# Fitting a helical minibinder to a Salmonella fimbrial chaperone

The site on this periplasmic fimbrial chaperone from Salmonella enterica poses a problem of mixed chemistry. Valine, leucine and tyrosine side chains offer nonpolar surface, while acidic residues and backbone groups lie close by. A binder has to cover the former without stranding the latter, away from water and without a partner.

Target sequence: MDKTHPWQTKLTLTYQSDGVIFDNPTPFYLVISNAGSKENETASGFKNLLIAPREKVTSPIKGASLGSSPVVGYVDDYGGHRLLVFTCSGNTCKVNEEKTRDAEKKANK

Starting binder, 65 residues: MSEAEELAERMRRIVEEEGKDDPLVRIMLEFVAEAVKRGGPGAEEFVRRKLAAVERWRRRRRRRR

Structure prediction before any mutation:
């Protein structure tokens, strides 16, 4: 169900020495189709992820490749490719809803 | 055949008939197959949602033709 705050916005990222943890705290599967440092960029080594309910998956990409405002693509429940823009504090990143809305406006053109 | 396997097979047929060249539809099919293989909580619902998404995609595509 598409809402103002879809459940995919609960995704968090944690940068570690051996990769980036994608943490899905929801009871739903999540499909990650891209991750990069900006819109339309894919971090070297990124591969699509299926993240089960309440699962953490480590992708072997470097946090430096994602930077301080990573952009993640996911597949929504309507078959669309959607974006999440993150803001990081230290090694932990959370969705920034305002930047996400702005990025989605540009992507939908 | 389980319910999830049945739904996934229905989805696979649609994708093979009309969606071979669509990268998003192919990503969805790939992960439906993986979810069926894993099983467990949420797998059948995931497959149901992605089949519905592909069916909507097919309807939109057919209207444009």
């Amino acid at each position: 169900m598409d809402k103002t705050h879809p459940w995919q916005t609960k995704l968090t990222l944690t940068y570690q020495s051996d990769g980036v943890i994608f943490d899905n705290p929801t009871p739903f599967y999540l499909v990650i189709s891209n991750a990069g440092s900006k819109e339309n960029e894919t971090a070297s080594g990124f591969k699509n992820l299926l993240i089960a309910p309440r699962e953490k998956v480590t992708s072997p990409i470097k946090g430096a490749s994602l930077g301080s405002s990573p952009v993640v693509g996911y597949v929504d429940d309507y078959g669309g490719h959607r974006l999440l823009v993150f803001t990081c504090s230290g090694n932990t990143c959370k969705v920034n809803e305002e930047k996400t809305r702005d990025a989605e406006k540009k992507a939908n053109k | 055949m389980s319910e999830a396997e049945e739904l996934a097979e229905r989805m696979r047929r649609i994708v093979e008939e009309e969606g071979k060249d669509d990268p998003l539809v192919r990503i969805m099919l790939e992960f439906v197959a993986e979810a069926v293989k894993r099983g467990g909580p949420g797998a059948e619902e995931f497959v149901r949602r992605k089949l519905a998404a592909v069916e909507r995609w097919r309807r939109r595509r057919r209207r444009r033709r």

In the starting model, the binder's second helix runs across the target's V75, V31, L50 and Y29, and its third helix reaches Y29 and the stretch from D76 to Y78. All structures and effects described here come from computation, and none has been confirmed by experiment. Each mutant is made from the best design so far and compared with it.

## The central patch and its borders

R26L+I27L strengthens predicted binding to the target. Binder position 26 makes no lasting contact as either arginine or leucine. At position 27, isoleucine only grazes the target's V31, N48 and V75, whereas leucine settles against N48. That closer fit is a plausible source of the gain, although the two replacements are not tested separately. Both are carried forward.

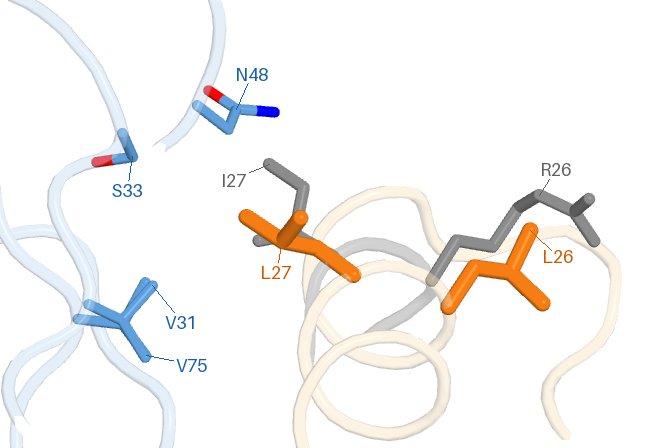
R26L+I27L near the target's V31, S33, N48 and V75, with old side chains in gray, new ones in orange and target residues in blue. Throughout, dashed lines are the polar contacts of just the one model drawn; the text follows the consensus of the predictions, so the two can differ.

For F31N+R49A, the computed result is much weaker binding. The binder's F31 lies against the target's V31, N48, L49 and L50, and the smaller, polar asparagine keeps only V31 and L50. The binder's R49 rests on the target's F28 and forms a salt bridge with D77, which alanine can only brush. Nonpolar cover and a charge pair disappear together, so the loss cannot be assigned to either alone.

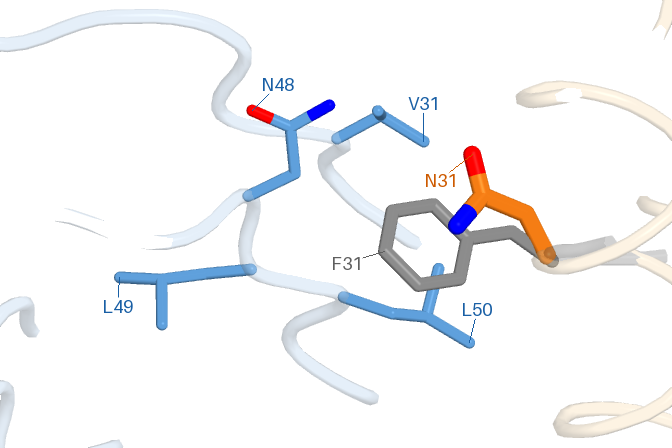
F31N beside the target's V31, N48, L49 and L50.

The R38F+G42I mutant is predicted to bind far worse. In the best design so far, the binder's R38 lightly touches the target's Y29, L50, A52 and E55, while G42, in a binder loop, skims P27, Y29 and P53. The mutant cannot be placed reliably on the target. Losing a positive charge near E55 could matter, as could putting a branched side chain where glycine lets the loop turn.

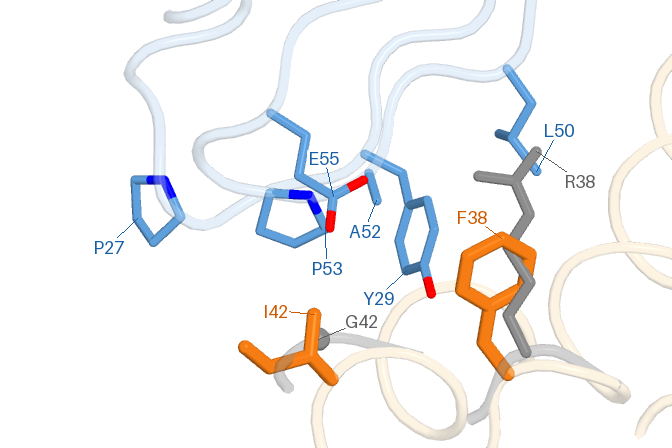
R38F+G42I with the target's P27, Y29, L50, A52, P53 and E55.

Following P41R+F46I, modelled affinity decreases sharply. The binder's P41 has only glancing contact with the target's Y29 and P53, but its F46 sits against Y29, V31 and L50. No dependable binding arrangement emerges for the mutant. Isoleucine may be unable to fill the space of the ring, and removing proline may also loosen the loop.

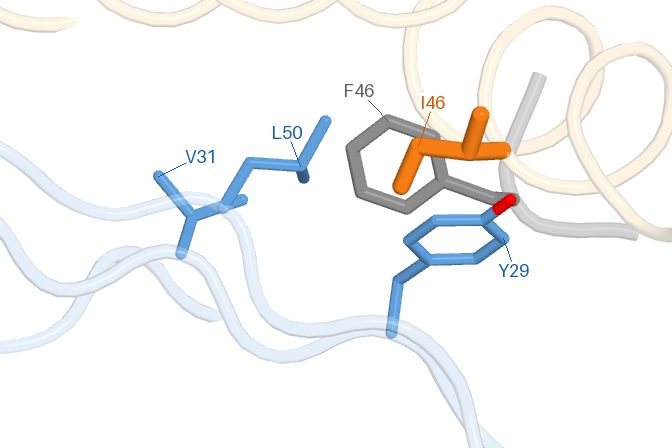
F46I beside the target's Y29, V31 and L50.

## Polar contacts and the surface around the target's Y29

Predicted affinity after K50Q is reduced. The binder's K50 donates a hydrogen bond to the backbone of the target's D76, while glutamine finds no stable partner. Elsewhere, binder M28 trades target G79 for V31, and the backbone of binder G39 loses a hydrogen bond to target Y29. Glutamine can donate hydrogen bonds too, so lysine's advantage probably lies in its reach and its positive charge beside an acidic stretch.

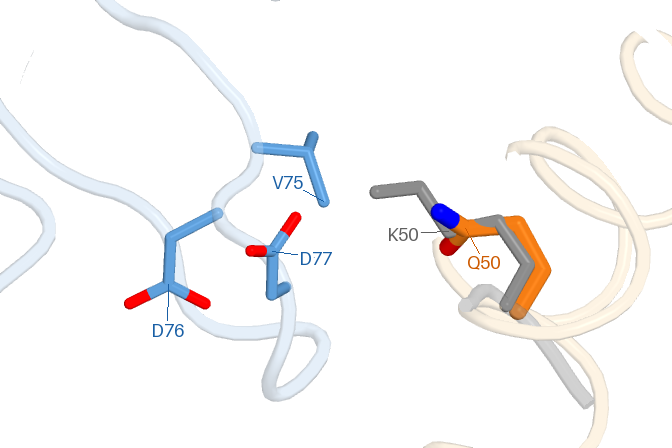
K50Q near the target's V75, D76 and D77.

A35W greatly weakens computed binding. The binder's A35 sits directly against the target's Y29, and with tryptophan there the model finds no convincing complex. The likely cause is crowding: where a methyl group already reaches the target, a double ring may push the helix away.

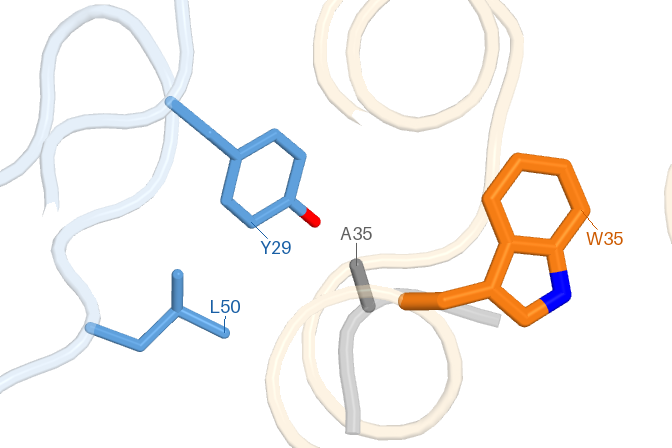
A35W, laid onto the earlier design's pose, with the target's Y29 and L50.

The calculation for E34D gives weaker binding. The binder's E34 leans on the target's L50, which aspartate scarcely reaches, and a new contact between binder R38 and target Y29 does not compensate. Both side chains are acidic, so the difference seems to be glutamate's extra methylene, perhaps helped by its greater preference for helices. Even a charged residue can supply useful nonpolar contact.

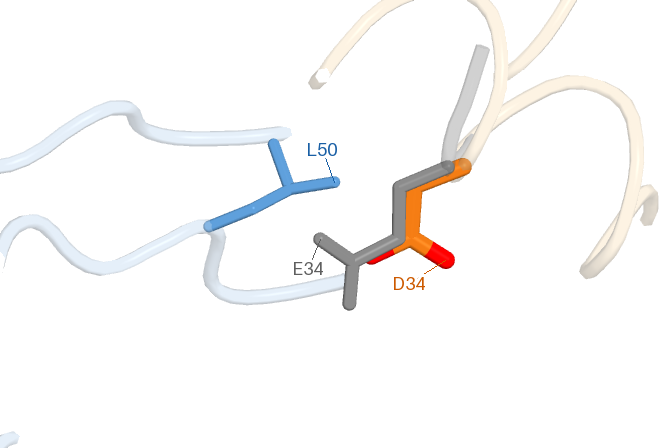
E34D beside the target's L50.

## Both ends of the second helix

The L27S+P41L mutant is expected to bind much worse. Serine at binder position 27 all but loses the target's N48, and binder M28 slips off target G79. Meanwhile, leucine at binder position 41 makes fuller contact with the target's P27 and P53 than proline did. An added contact therefore does not guarantee a better design, though this pair cannot show whether P41L helps or harms by itself.

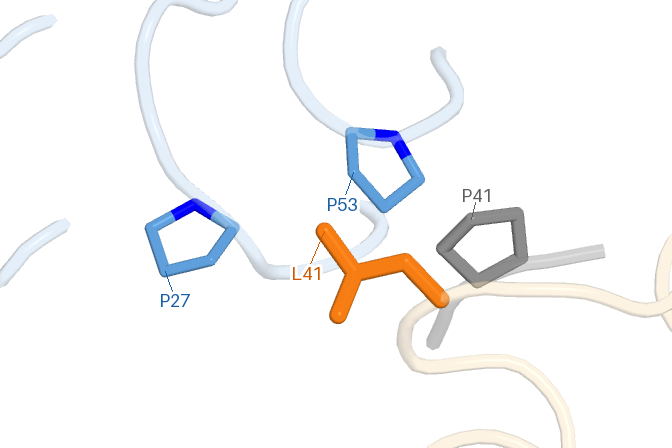
P41L with the target's P27 and P53.

With M28L, predicted affinity for the target increases. Methionine at binder position 28 contacts the target's V75 and G79, and leucine keeps only V75. Binder R49 also loses its contact with target F28, so the contacts do not explain the gain. Leucine is less flexible and may cost less to fix in place. M28L joins R26L+I27L in the best design so far.

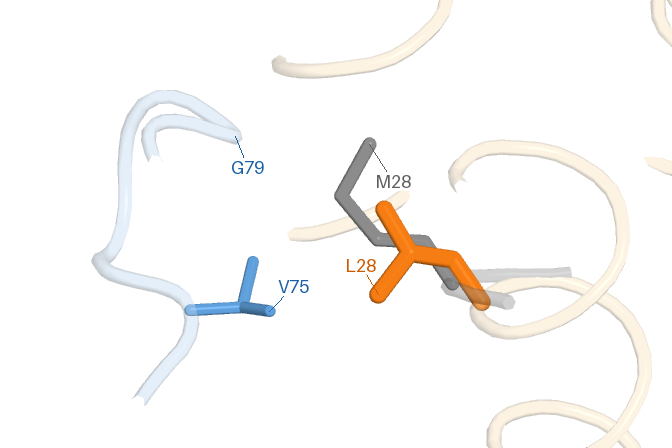
M28L beside the target's V75 and G79.

## The binder's first and last residues

Computed affinity after R64A is essentially unchanged. This position lies at the end of the binder's third helix, where neither arginine nor alanine holds a contact with the target. A charge so far from the site appears to matter little, and the replacement is not kept.

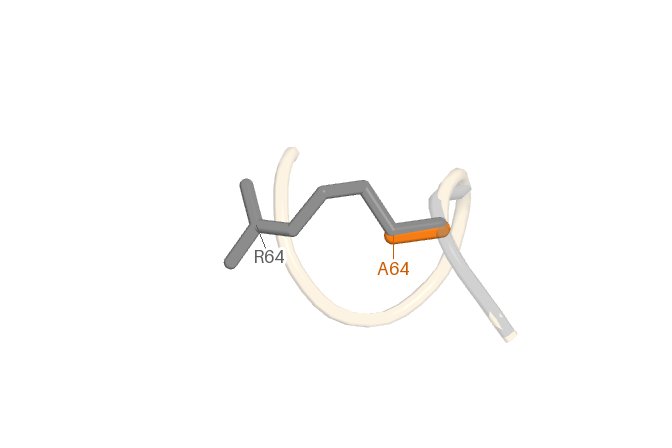
R64A, with no target residue close enough to be drawn.

E6R leaves predicted binding about where it was. Position 6, in the binder's first helix, is out of contact with the target before and after. Reversing its charge brings no evident benefit despite the acidic residues at the site, and E6 stays.

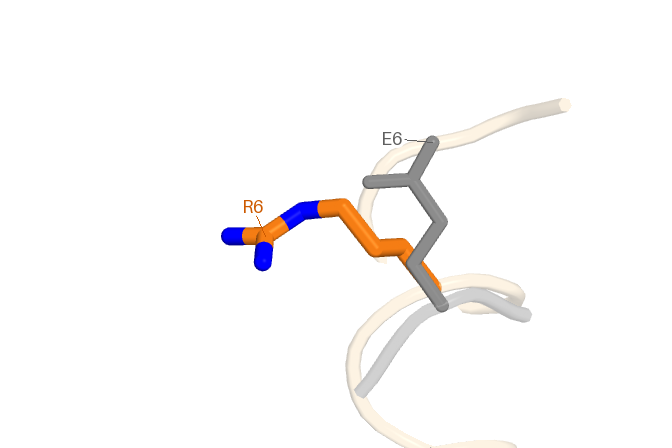
E6R, with no target residue near enough to appear.

## The edge beside the target's D76

For L29Y+K50Q, the model gives weaker binding. Binder position 29 does not engage the target as leucine or tyrosine, and Q50 again lacks the hydrogen bond to the backbone of target D76. Binder E45 gains contact with target F28, while binder L24 loses target V75. The result resembles that of K50Q alone, so tyrosine shows no sign of making up for it.

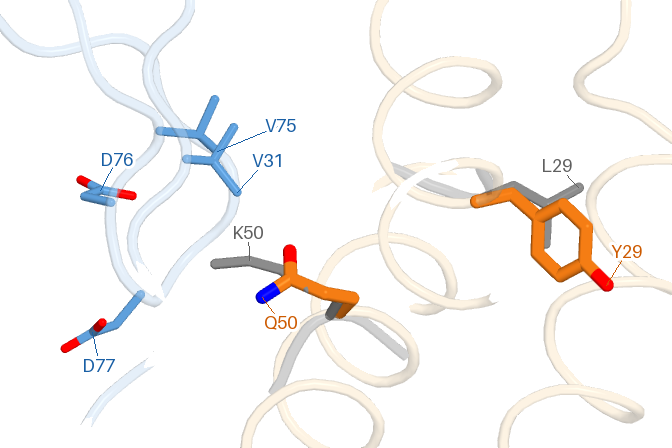
L29Y+K50Q with the target's V31, V75, D76 and D77.

The M11F+K50Q mutant probably binds worse, according to the prediction. Position 11, in the binder's first helix, stays clear of the target, and the bond from binder position 50 to target D76 is missing once more. Binder R56 gains a hydrogen bond to the backbone of target Y78, but binder L24 and A53 lose target V75 and Y78, respectively. The shared K50Q is the simplest explanation for the decline.

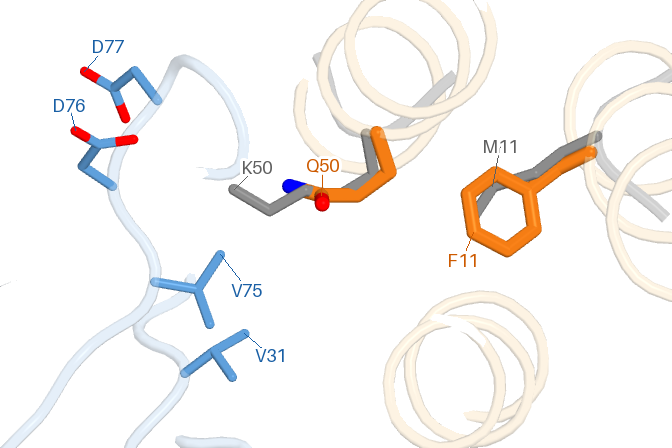
M11F+K50Q with the target's V31, V75, D76 and D77.

## Around the target's V31, N48 and L50

Following F31I+F46Y, modelled affinity falls steeply. The binder's two phenylalanines both contact the target's V31 and L50, with F31 extending to N48 and L49 and F46 to Y29. The mutant has no well-defined placement. Isoleucine removes a flat ring, and tyrosine adds a hydroxyl that may lack room or a partner. Either could be responsible.

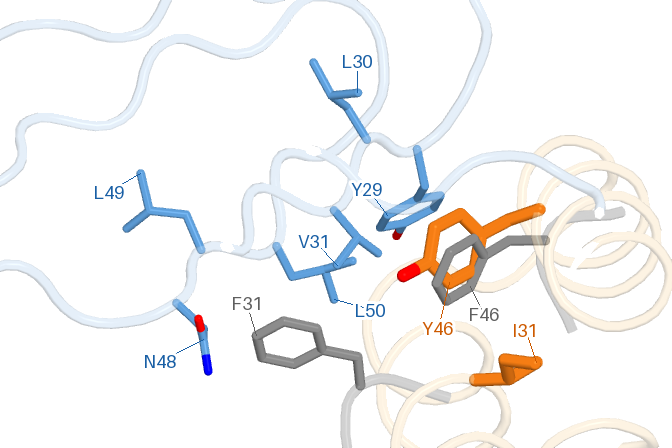
F31I+F46Y, laid onto the earlier design's pose, with the target's Y29, L30, V31, N48, L49 and L50.

Predicted affinity after L27A is greatly reduced. Leucine at this binder position rests on the target's N48, whereas alanine hardly meets it. This single replacement shows the cost of shortening the side chain, and suggests that serine could have caused much of the loss in L27S+P41L.

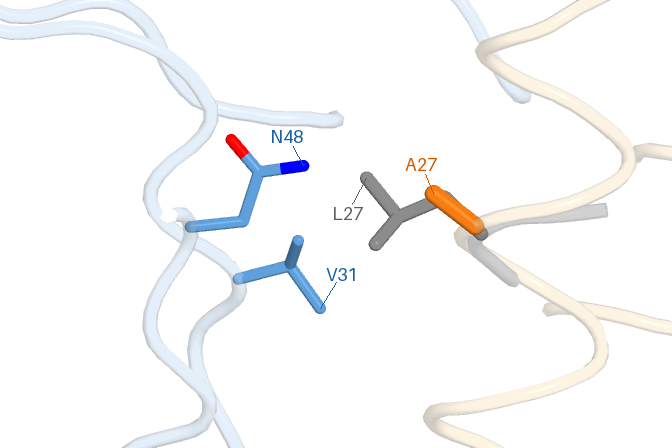
L27A near the target's V31 and N48.

L27F weakens computed binding by a large margin. Phenylalanine keeps the target's N48 and adds V31, but binder L24 loses its hold on target V75. The ring may shift the helix as it makes room for itself. Taken with the alanine, serine and isoleucine versions, this suggests that position 27 needs a particular size and shape, which leucine supplies best among those tried.

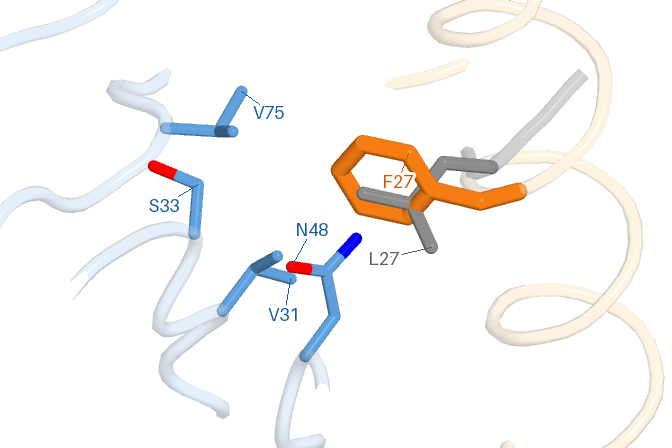
L27F with the target's V31, S33, N48 and V75.

For M11F+E30R, computed binding is about the same. Neither binder position has a persistent target contact before or after, and the pair is not retained. Its neutrality supports the inference that K50Q caused the decline in M11F+K50Q.

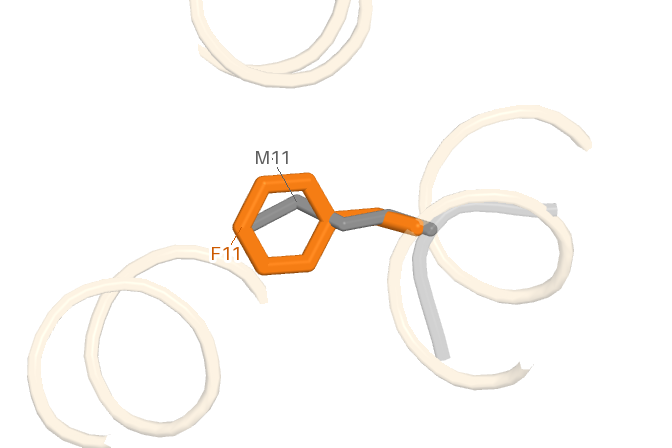
M11F, with no target residue within drawing range.

The F46L mutant is predicted to bind far worse. The binder's F46 spans the target's Y29, V31 and L50, and with leucine the complex can no longer be modelled with confidence. Here position 46 changes alone, so hydrophobicity by itself is evidently insufficient. Together with the isoleucine and tyrosine mutants, this points to a need for a broad, flat ring without a polar tip.

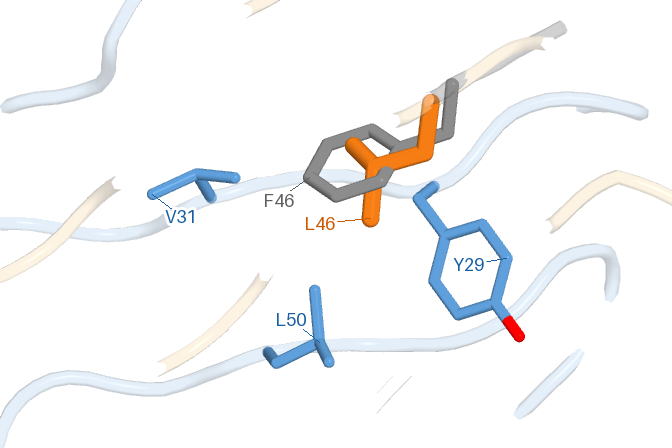
F46L beside the target's Y29, V31 and L50.

## What this target wants from a binder

The best design overall carries R26L+I27L+M28L. Its predicted binding is far better than that of the start, and its interface is modelled with confidence.

Final binder: MSEAEELAERMRRIVEEEGKDDPLVLLLLEFVAEAVKRGGPGAEEFVRRKLAAVERWRRRRRRRR

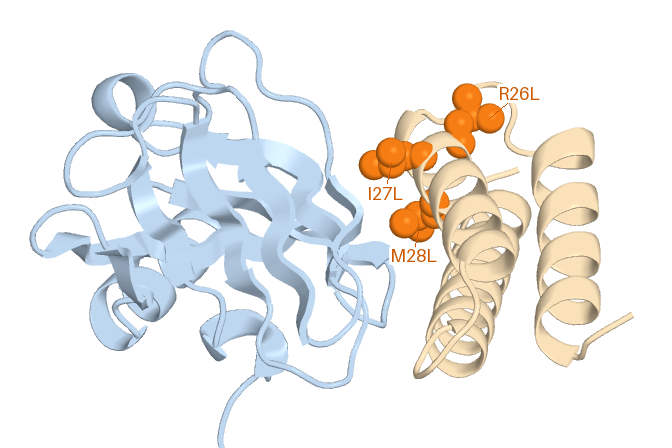
The whole final complex, with the target in pale blue, the binder in pale orange and side chains that differ from the start as orange spheres.

The predictions favor a closely fitted nonpolar center. Binder F46 covers the target's Y29, V31 and L50, and binder F31 covers V31 and N48 through L50, although F31 is never replaced alone. Around them, the models prefer leucine at 27 against target N48, leucine at 28 against V75, a small alanine at 35 against Y29, and glutamate at 34, long enough to reach L50. Binder L24 and A53, both untested, rest on the target's V75 and H81 and on Y78, respectively.

At the rim, the predictions favor lysine at binder position 50 for its hydrogen bond to the backbone of target D76. Binder R38 and R49 form salt bridges with the target's E55 and D77 in the final model and seem worth keeping, though each is changed only as part of a pair.

The computed results argue against shrinking or enlarging L27, adding bulk at 35, shortening E34, replacing K50 with glutamine or giving up the phenylalanines. Replacements tried away from the interface, at binder positions 6, 11, 30 and 64, offer no predicted gain.